A helical minibinder against Vibrio vulnificus UPF0319 protein VV0948

The surface that the binder covered on VV0948 was built mainly from strands and loops. It offered a cluster of basic side chains, a stretch of mixed polar and aliphatic residues, and a loop phenylalanine with acidic neighbours.

Target sequence: ANLTLQKEITPQIVNGEGVTLQEVHNGNRIELKPGHNQIAVTIGQIVFEDGKRRKFDSQPLLLEFVAKPEQALTLEYGKFRTIDDAKKFENNPTVHLTDAQGNPVAFTMVQLYKGGLQGFRDYEREVADYNAQKAQKADSAPLVNHDPKAMDLKTAFKEMTRQEQQAFMQWAMQNLK

Starting binder: SDFYDLYREYLQMIYQFFLRYLEFARAGRASPDNPEFQRFMRQFERDMFQYQRSFEMLAELEAEEEEEQQQ

Here is the predicted structure of the unmutated complex.
Amino acid sequence: ANLTLQKEITPQIVNGEGVTLQEVHNGNRIELKPGHNQIAVTIGQIVFEDGKRRKFDSQPLLLEFVAKPEQALTLEYGKFRTIDDAKKFENNPTVHLTDAQGNPVAFTMVQLYKGGLQGFRDYEREVADYNAQKAQKADSAPLVNHDPKAMDLKTAFKEMTRQEQQAFMQWAMQNLK
Amino acid sequence: SDFYDLYREYLQMIYQFFLRYLEFARAGRASPDNPEFQRFMRQFERDMFQYQRSFEMLAELEAEEEEEQQQ
Repeated sequence: ANLTLQKEITPQIVNGEGVTLQEVHNGNRIELKPGHNQIAVTIGQIVFEDGKRRKFDSQPLLLEFVAKPEQALTLEYGKFRTIDDAKKFENNPTVHLTDAQGNPVAFTMVQLYKGGLQGFRDYEREVADYNAQKAQKADSAPLVNHDPKAMDLKTAFKEMTRQEQQAFMQWAMQNLK
Repeated sequence: SDFYDLYREYLQMIYQFFLRYLEFARAGRASPDNPEFQRFMRQFERDMFQYQRSFEMLAELEAEEEEEQQQ
């Protein structure tokens, strides 16, 4: 199977691994395996803002879909002109996955957001973190456990690494009731 | 000009790359054996590619505007 990408779409991650430039044929086509695929892409285009043309880059979009053997797929989106259109896109991103006959192909999509630290993005890590969080929720629907060695939560939190503490606080904020 | 502004953004991205590279180097982690460093380098390669695409798109938009003005 293969995927042809609209010019403004950059493939970032394919099935958990960062895309190299050698893997992008003719600047716009990547190979996919038959069956389930997970890809992360970003959209980059020039937009008009306050009398100037500016670079706009989307957050990564993580798509999952099933490809048939030897299927040719195309990923596209509606280009826009202005920064206001770019903001609308960020609030409700829309892309189209189609087969060689132009028929829509089913997919799921989530938008990834960068963490609290500014600077360099590591899309491989962001996708890996998303997948780990998703698997953890599926496997660990809350286990009720009356462990006789139940930990003092304050002590357990203090013994976590900084990174673990931050992940726990993120999870806790999302699960407040 | 819009080209100059985009080029300044590109240079700022290169500068941020070098600051990050120095962090790896100071920690003794700028090595082909370090998977985190290799992911960083691959991401930098994709970032450069995206800027190349952005320069191409800017040139195309400028050409389109010139054609519209001549009509």

The 71-residue binder met this surface mostly through its second helix. All structures and outcomes here were computed predictions, not experimental results. Each round changed the best design so far, called the reference, and changes were carried forward only where stated.

Round 1. Ser54Met replaced a second-helix serine that lay against target Lys55. Neither the reference nor the variant was predicted to be the better binder. Methionine kept that contact and also reached target Gly44, Gln45 and Ile46, but binder Gln43 and Arg53 gave up contacts, which may have offset the added packing.

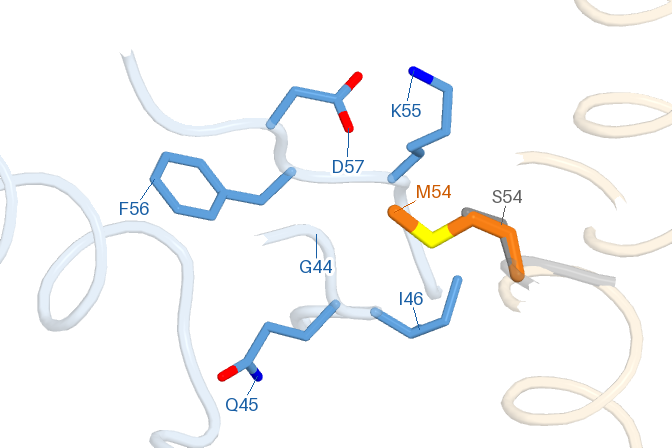
Ser54Met near target Gly44, Gln45, Ile46 and Lys55, with the old side chain gray, the new one orange and target residues blue. Each close-up shows one of several predicted models, with close polar atoms joined by dashes; the text follows the consensus of the predictions, so the two can differ.

Round 2. Phe49Leu removed a second-helix ring that rested on target Thr10 and Leu21. No effect on affinity was expected. Leucine retained only the Leu21 contact, while binder Phe44 gained one with target Phe120. A smaller hydrophobic group seemed adequate here.

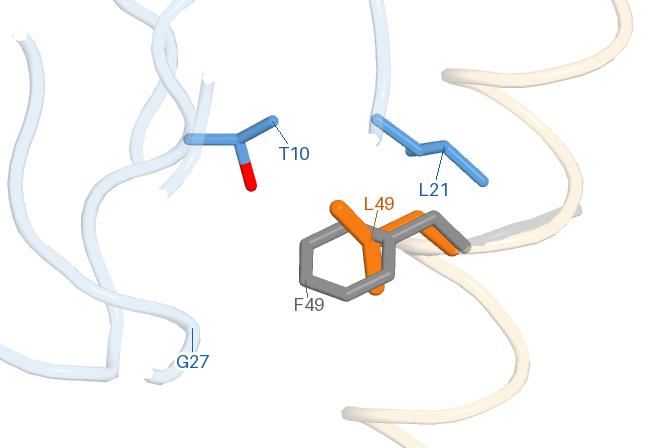
Phe49Leu with target Thr10, Leu21 and Gly27.

Round 3. Phe49Trp enlarged the same ring beside target Thr10 and Leu21. The predicted binding outlook was slightly positive, and the variant became the reference. In a shifted pose, tryptophan kept both partners and added target Pro11 and Val24. The indole probably covered this nonpolar patch more fully than either phenylalanine or leucine.

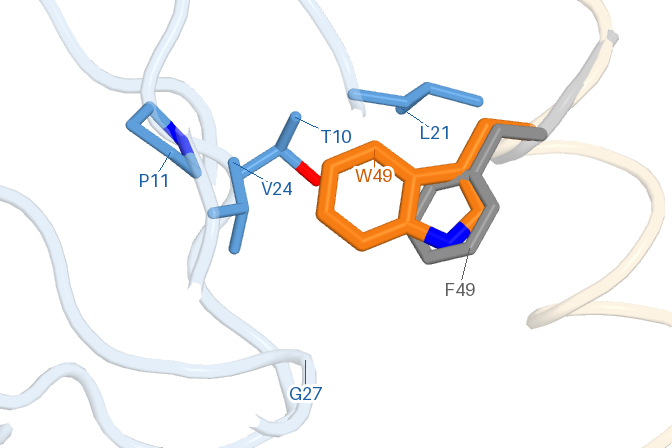
Phe49Trp with target Thr10, Pro11, Leu21 and Val24, the old binder laid onto the new pose.

Round 4. Gln43Met changed a second-helix glutamine that hydrogen-bonded to target Gln12 and the Tyr123 backbone while touching Phe120, Arg121 and Tyr123. With methionine, the binder was predicted to hold the target far less firmly. The pose moved, leaving the new side chain against target Phe120 and Asp122. Loss of the amide's hydrogen bonds was the likely cause.

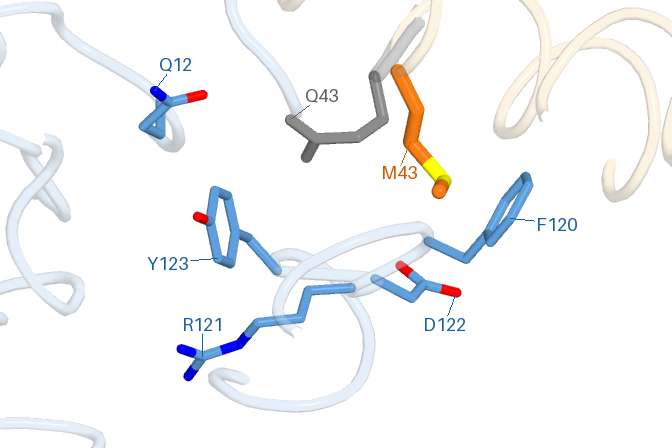
Gln43Met with target Gln12, Phe120, Asp122 and Tyr123.

Round 5. Phe40Trp, Phe44Trp and Gln52Trp were made together in the second helix. Of the old residues, only Phe40 had a steady partner, target Phe120. The prediction favored neither design. Trp44 now leaned on Phe120, Trp40 only grazed it, and Trp52 found no lasting contact, so one aromatic contact may simply have replaced another.

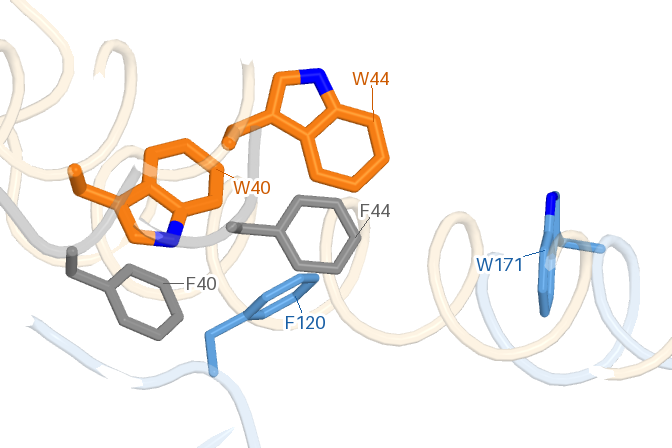
Phe40Trp and Phe44Trp with target Phe120 and Trp171.

Round 6. Gln43Asp put a short acid in place of the amide bonded to target Gln12 and Tyr123. The computed effect on affinity was detrimental. The pose shifted, the hydrogen bonds disappeared, and aspartate sat near the similarly charged target Asp122. Repulsion may have contributed, but since neutral methionine also fared badly, the missing bonds offered the common explanation.

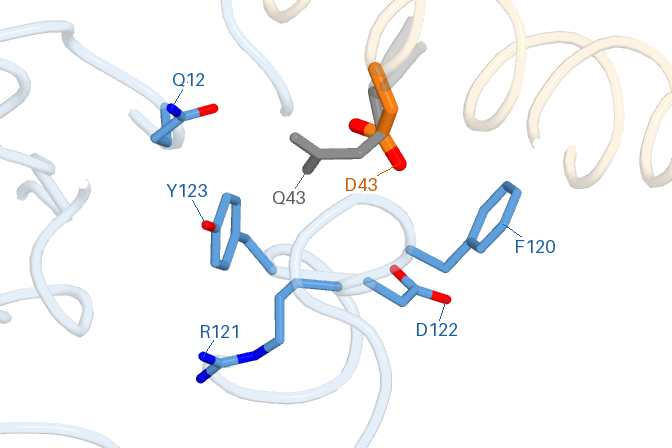
Gln43Asp with target Gln12, Asp122 and Tyr123.

Round 7. Gln16Ala shortened a first-helix residue that touched target Gly119. The modelled binding outlook was neutral. Alanine had no stable partner in the altered pose, suggesting that the glutamine's contact had contributed little.

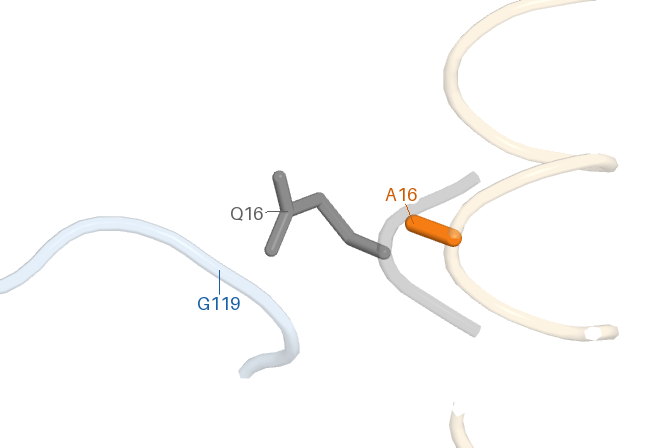
Gln16Ala beside target Gly119.

Round 8. Glu60Tyr replaced a second-helix acid that formed a salt bridge with target Lys7. The binder was expected to hold the target about as firmly as before. Tyrosine made no persistent contact, although binder Arg8 gained hydrogen bonds near the target's C-terminus. The bridge was perhaps worth little, as is common for surface ion pairs.

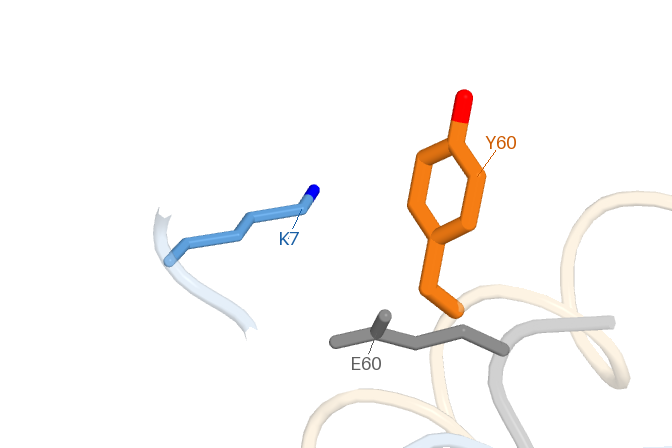
Glu60Tyr beside target Lys7.

Round 9. Phe18Leu changed a first-helix residue lying against target Met160 and Phe168. Of the two designs, neither emerged as the stronger predicted binder. The pose changed and leucine merely brushed target Phe120, so the ring's former contacts appeared dispensable.

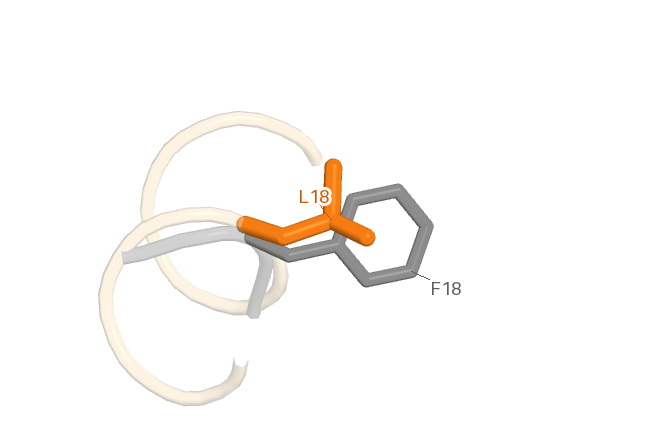
Phe18Leu, the old binder laid onto the new pose, with no target residue near enough to draw.

Round 10. Gln43Phe, Ser54Glu and Met57Leu were combined in the second helix. Gln43 had bonded to target Gln12 and Tyr123, Ser54 had touched target Lys55, and Met57 had rested on target Lys7 and Glu8. The predicted effect on affinity was strongly detrimental. The variant could not be placed reliably, so its contacts were unknown. Losing Gln43 was a plausible cause given the earlier rounds, but no single change could be blamed.

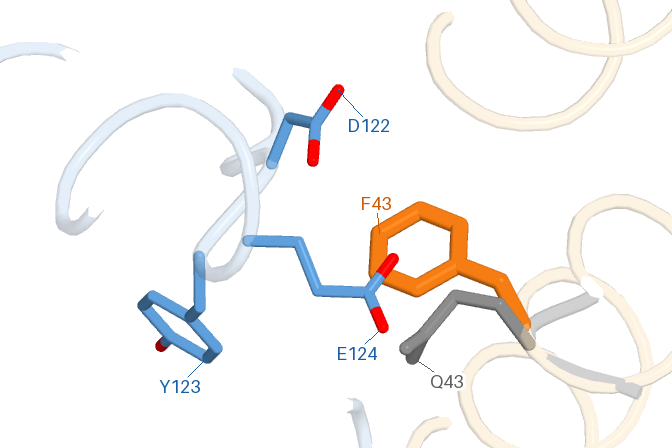
Gln43Phe with target Asp122, Tyr123 and Glu124, the old binder laid onto the new pose.

Round 11. Arg53Lys exchanged basic residues in the binder's second helix, where arginine touched target Lys7 and hydrogen-bonded to its backbone. The computed binding outlook was positive, and this variant became the reference. In a shifted pose, lysine kept the backbone bond and added one to target Thr10. Its compact ammonium group probably fitted among these oxygen atoms better than the broad guanidinium.

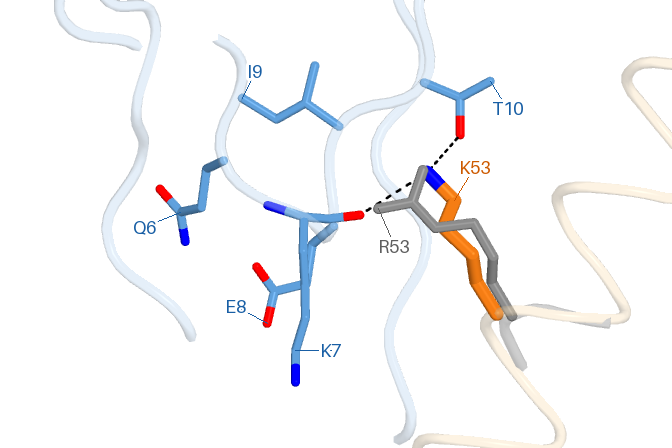
Binder Arg53Lys with target Lys7, Glu8, Ile9 and Thr10.

Round 12. Asp2Asn neutralized a first-helix residue that touched target Lys52 and Arg53, engaging the latter through a salt bridge and a backbone hydrogen bond. The modelled grip on the target was essentially unchanged. The pose moved, and asparagine lost the bridge and the Lys52 contact but kept the other interactions with target Arg53. The charge appeared unnecessary.

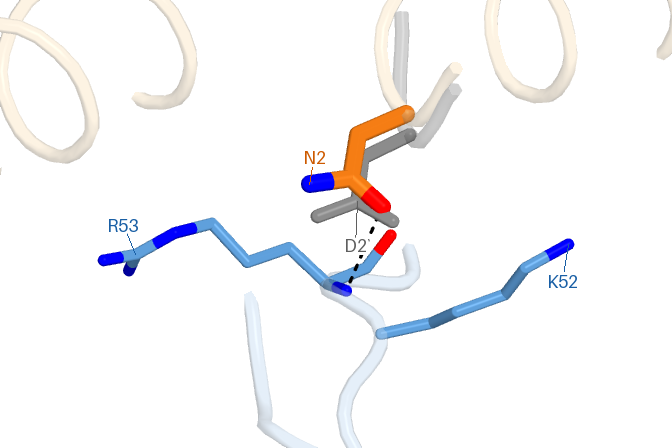
Asp2Asn with target Lys52 and Arg53, the old binder laid onto the new pose.

Round 13. Glu9Thr in the first helix accompanied Phe40Ile and Gln50Asn in the second. Glu9 had grazed target Lys55, Phe40 had lain on target Phe120, and Gln50 had touched target Thr10 while hydrogen-bonding to Gln12 and Thr42. The variant was the better predicted binder and became the reference. Thr9 had no regular partner, Ile40 stayed on Phe120, and Asn50 bonded instead to target Asp57. Binder Phe17 also reached Phe120, and binder Arg39 paired with target Asp122. Either the redirected hydrogen bond or the added loop contacts could have helped, but the changes were never tested separately.

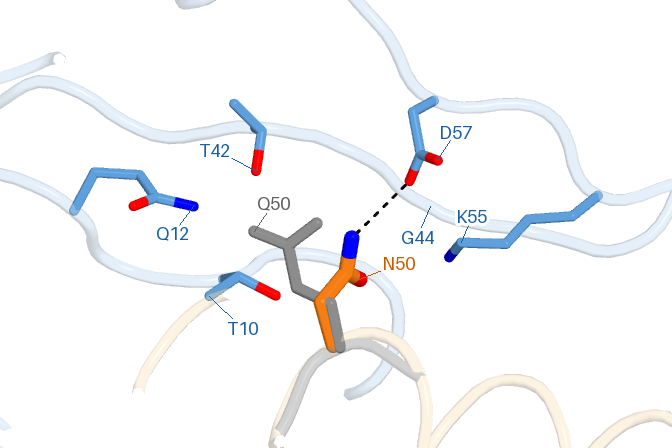
Gln50Asn with target Thr10, Gln12, Thr42 and Asp57.

Round 14. Leu58Glu introduced an acid where a second-helix leucine lay against target Arg53. The expected effect on affinity was slightly detrimental. Glutamate kept the contact and added a salt bridge, while binder Arg42 lost its bridge to target Glu124. That loss, or the cost of stripping water from a carboxylate, may have outweighed the new pairing.

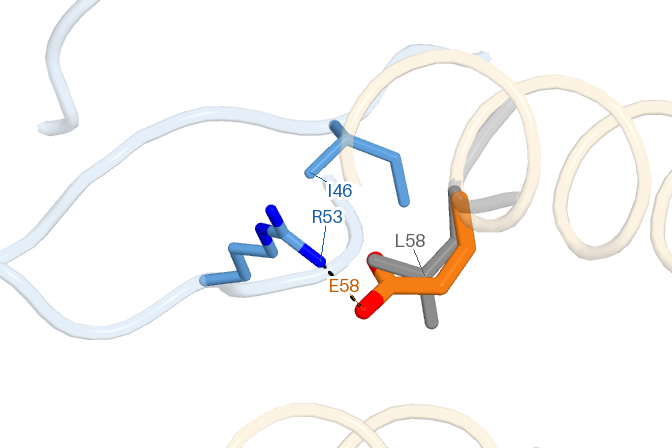
Leu58Glu with target Ile46 and Arg53.

Round 15. Asp2Tyr placed a ring where aspartate touched target Lys52 and bonded to target Arg53. The predicted binding outlook was neutral. Tyrosine rested on that arginine without the salt bridge or hydrogen bond, which, together with the asparagine result, suggested a tolerant position.

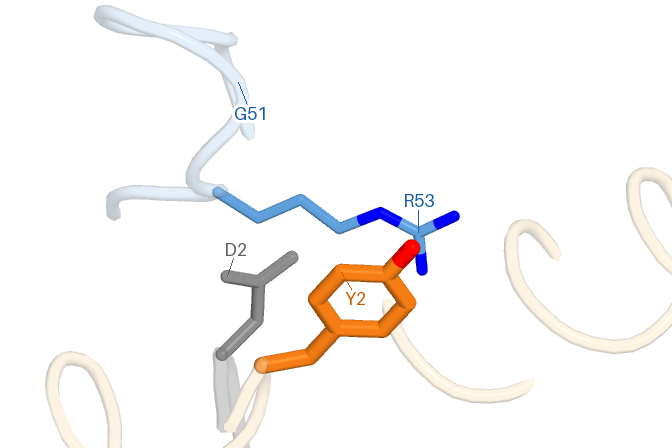
Asp2Tyr with target Gly51 and Arg53, the old binder laid onto the new pose.

Round 16. Gln16Ala was tried on the current reference, whose glutamine touched both Gly119 and Phe120 of the target. The binder was predicted to hold on about as firmly. Alanine preserved both contacts, so the longer side chain again seemed unnecessary.

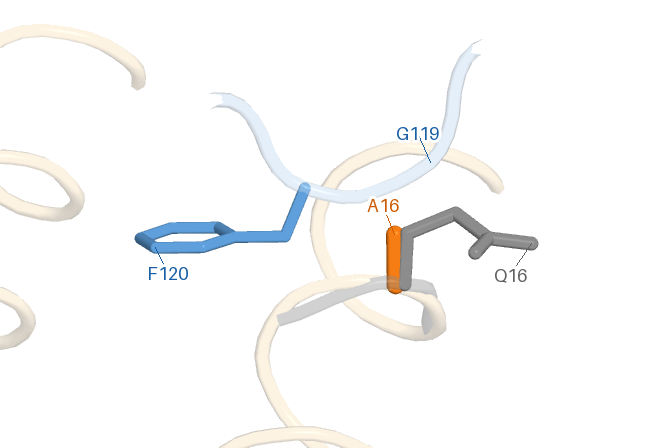
Gln16Ala with target Gly119 and Phe120.

The best design overall came from round 13 and carried Glu9Thr, Phe40Ile, Phe49Trp, Gln50Asn and Arg53Lys. It was predicted to bind far better than the starting design, through a confidently modelled interface.

Final binder: SDFYDLYRTYLQMIYQFFLRYLEFARAGRASPDNPEFQRIMRQFERDMWNYQKSFEMLAELEAEEEEEQQQ

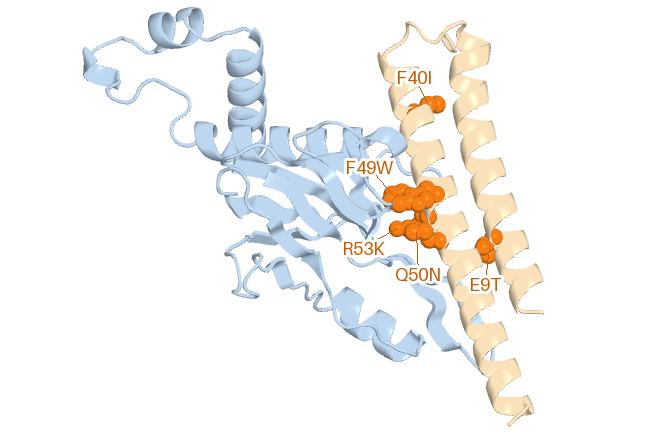
The final complex, with the target pale blue, the binder pale orange and side chains that differ from the start as orange spheres.

The predictions favored well-fitted polar groups along the binder's second helix. Glutamine at position 43 linked target Gln12 to the Tyr123 backbone, and lysine at 53 joined target Thr10 and nearby backbone atoms. Tryptophan at 49 gave a slight advantage on the patch around target Leu21 and Val24. Asparagine at 50, facing target Asp57, and isoleucine at 40, on target Phe120, were supported only as a set with threonine at 9. Binder Arg46 also bonded to target Gln12 and Val19, though its importance went untested.

The predictions argued chiefly against replacing binder Gln43, and mildly against exchanging the leucine at 58 for glutamate. Binder positions 2, 16, 18 and 60 tolerated the changes tried, and extra bulk or an extra salt bridge did not by itself ensure better predicted binding.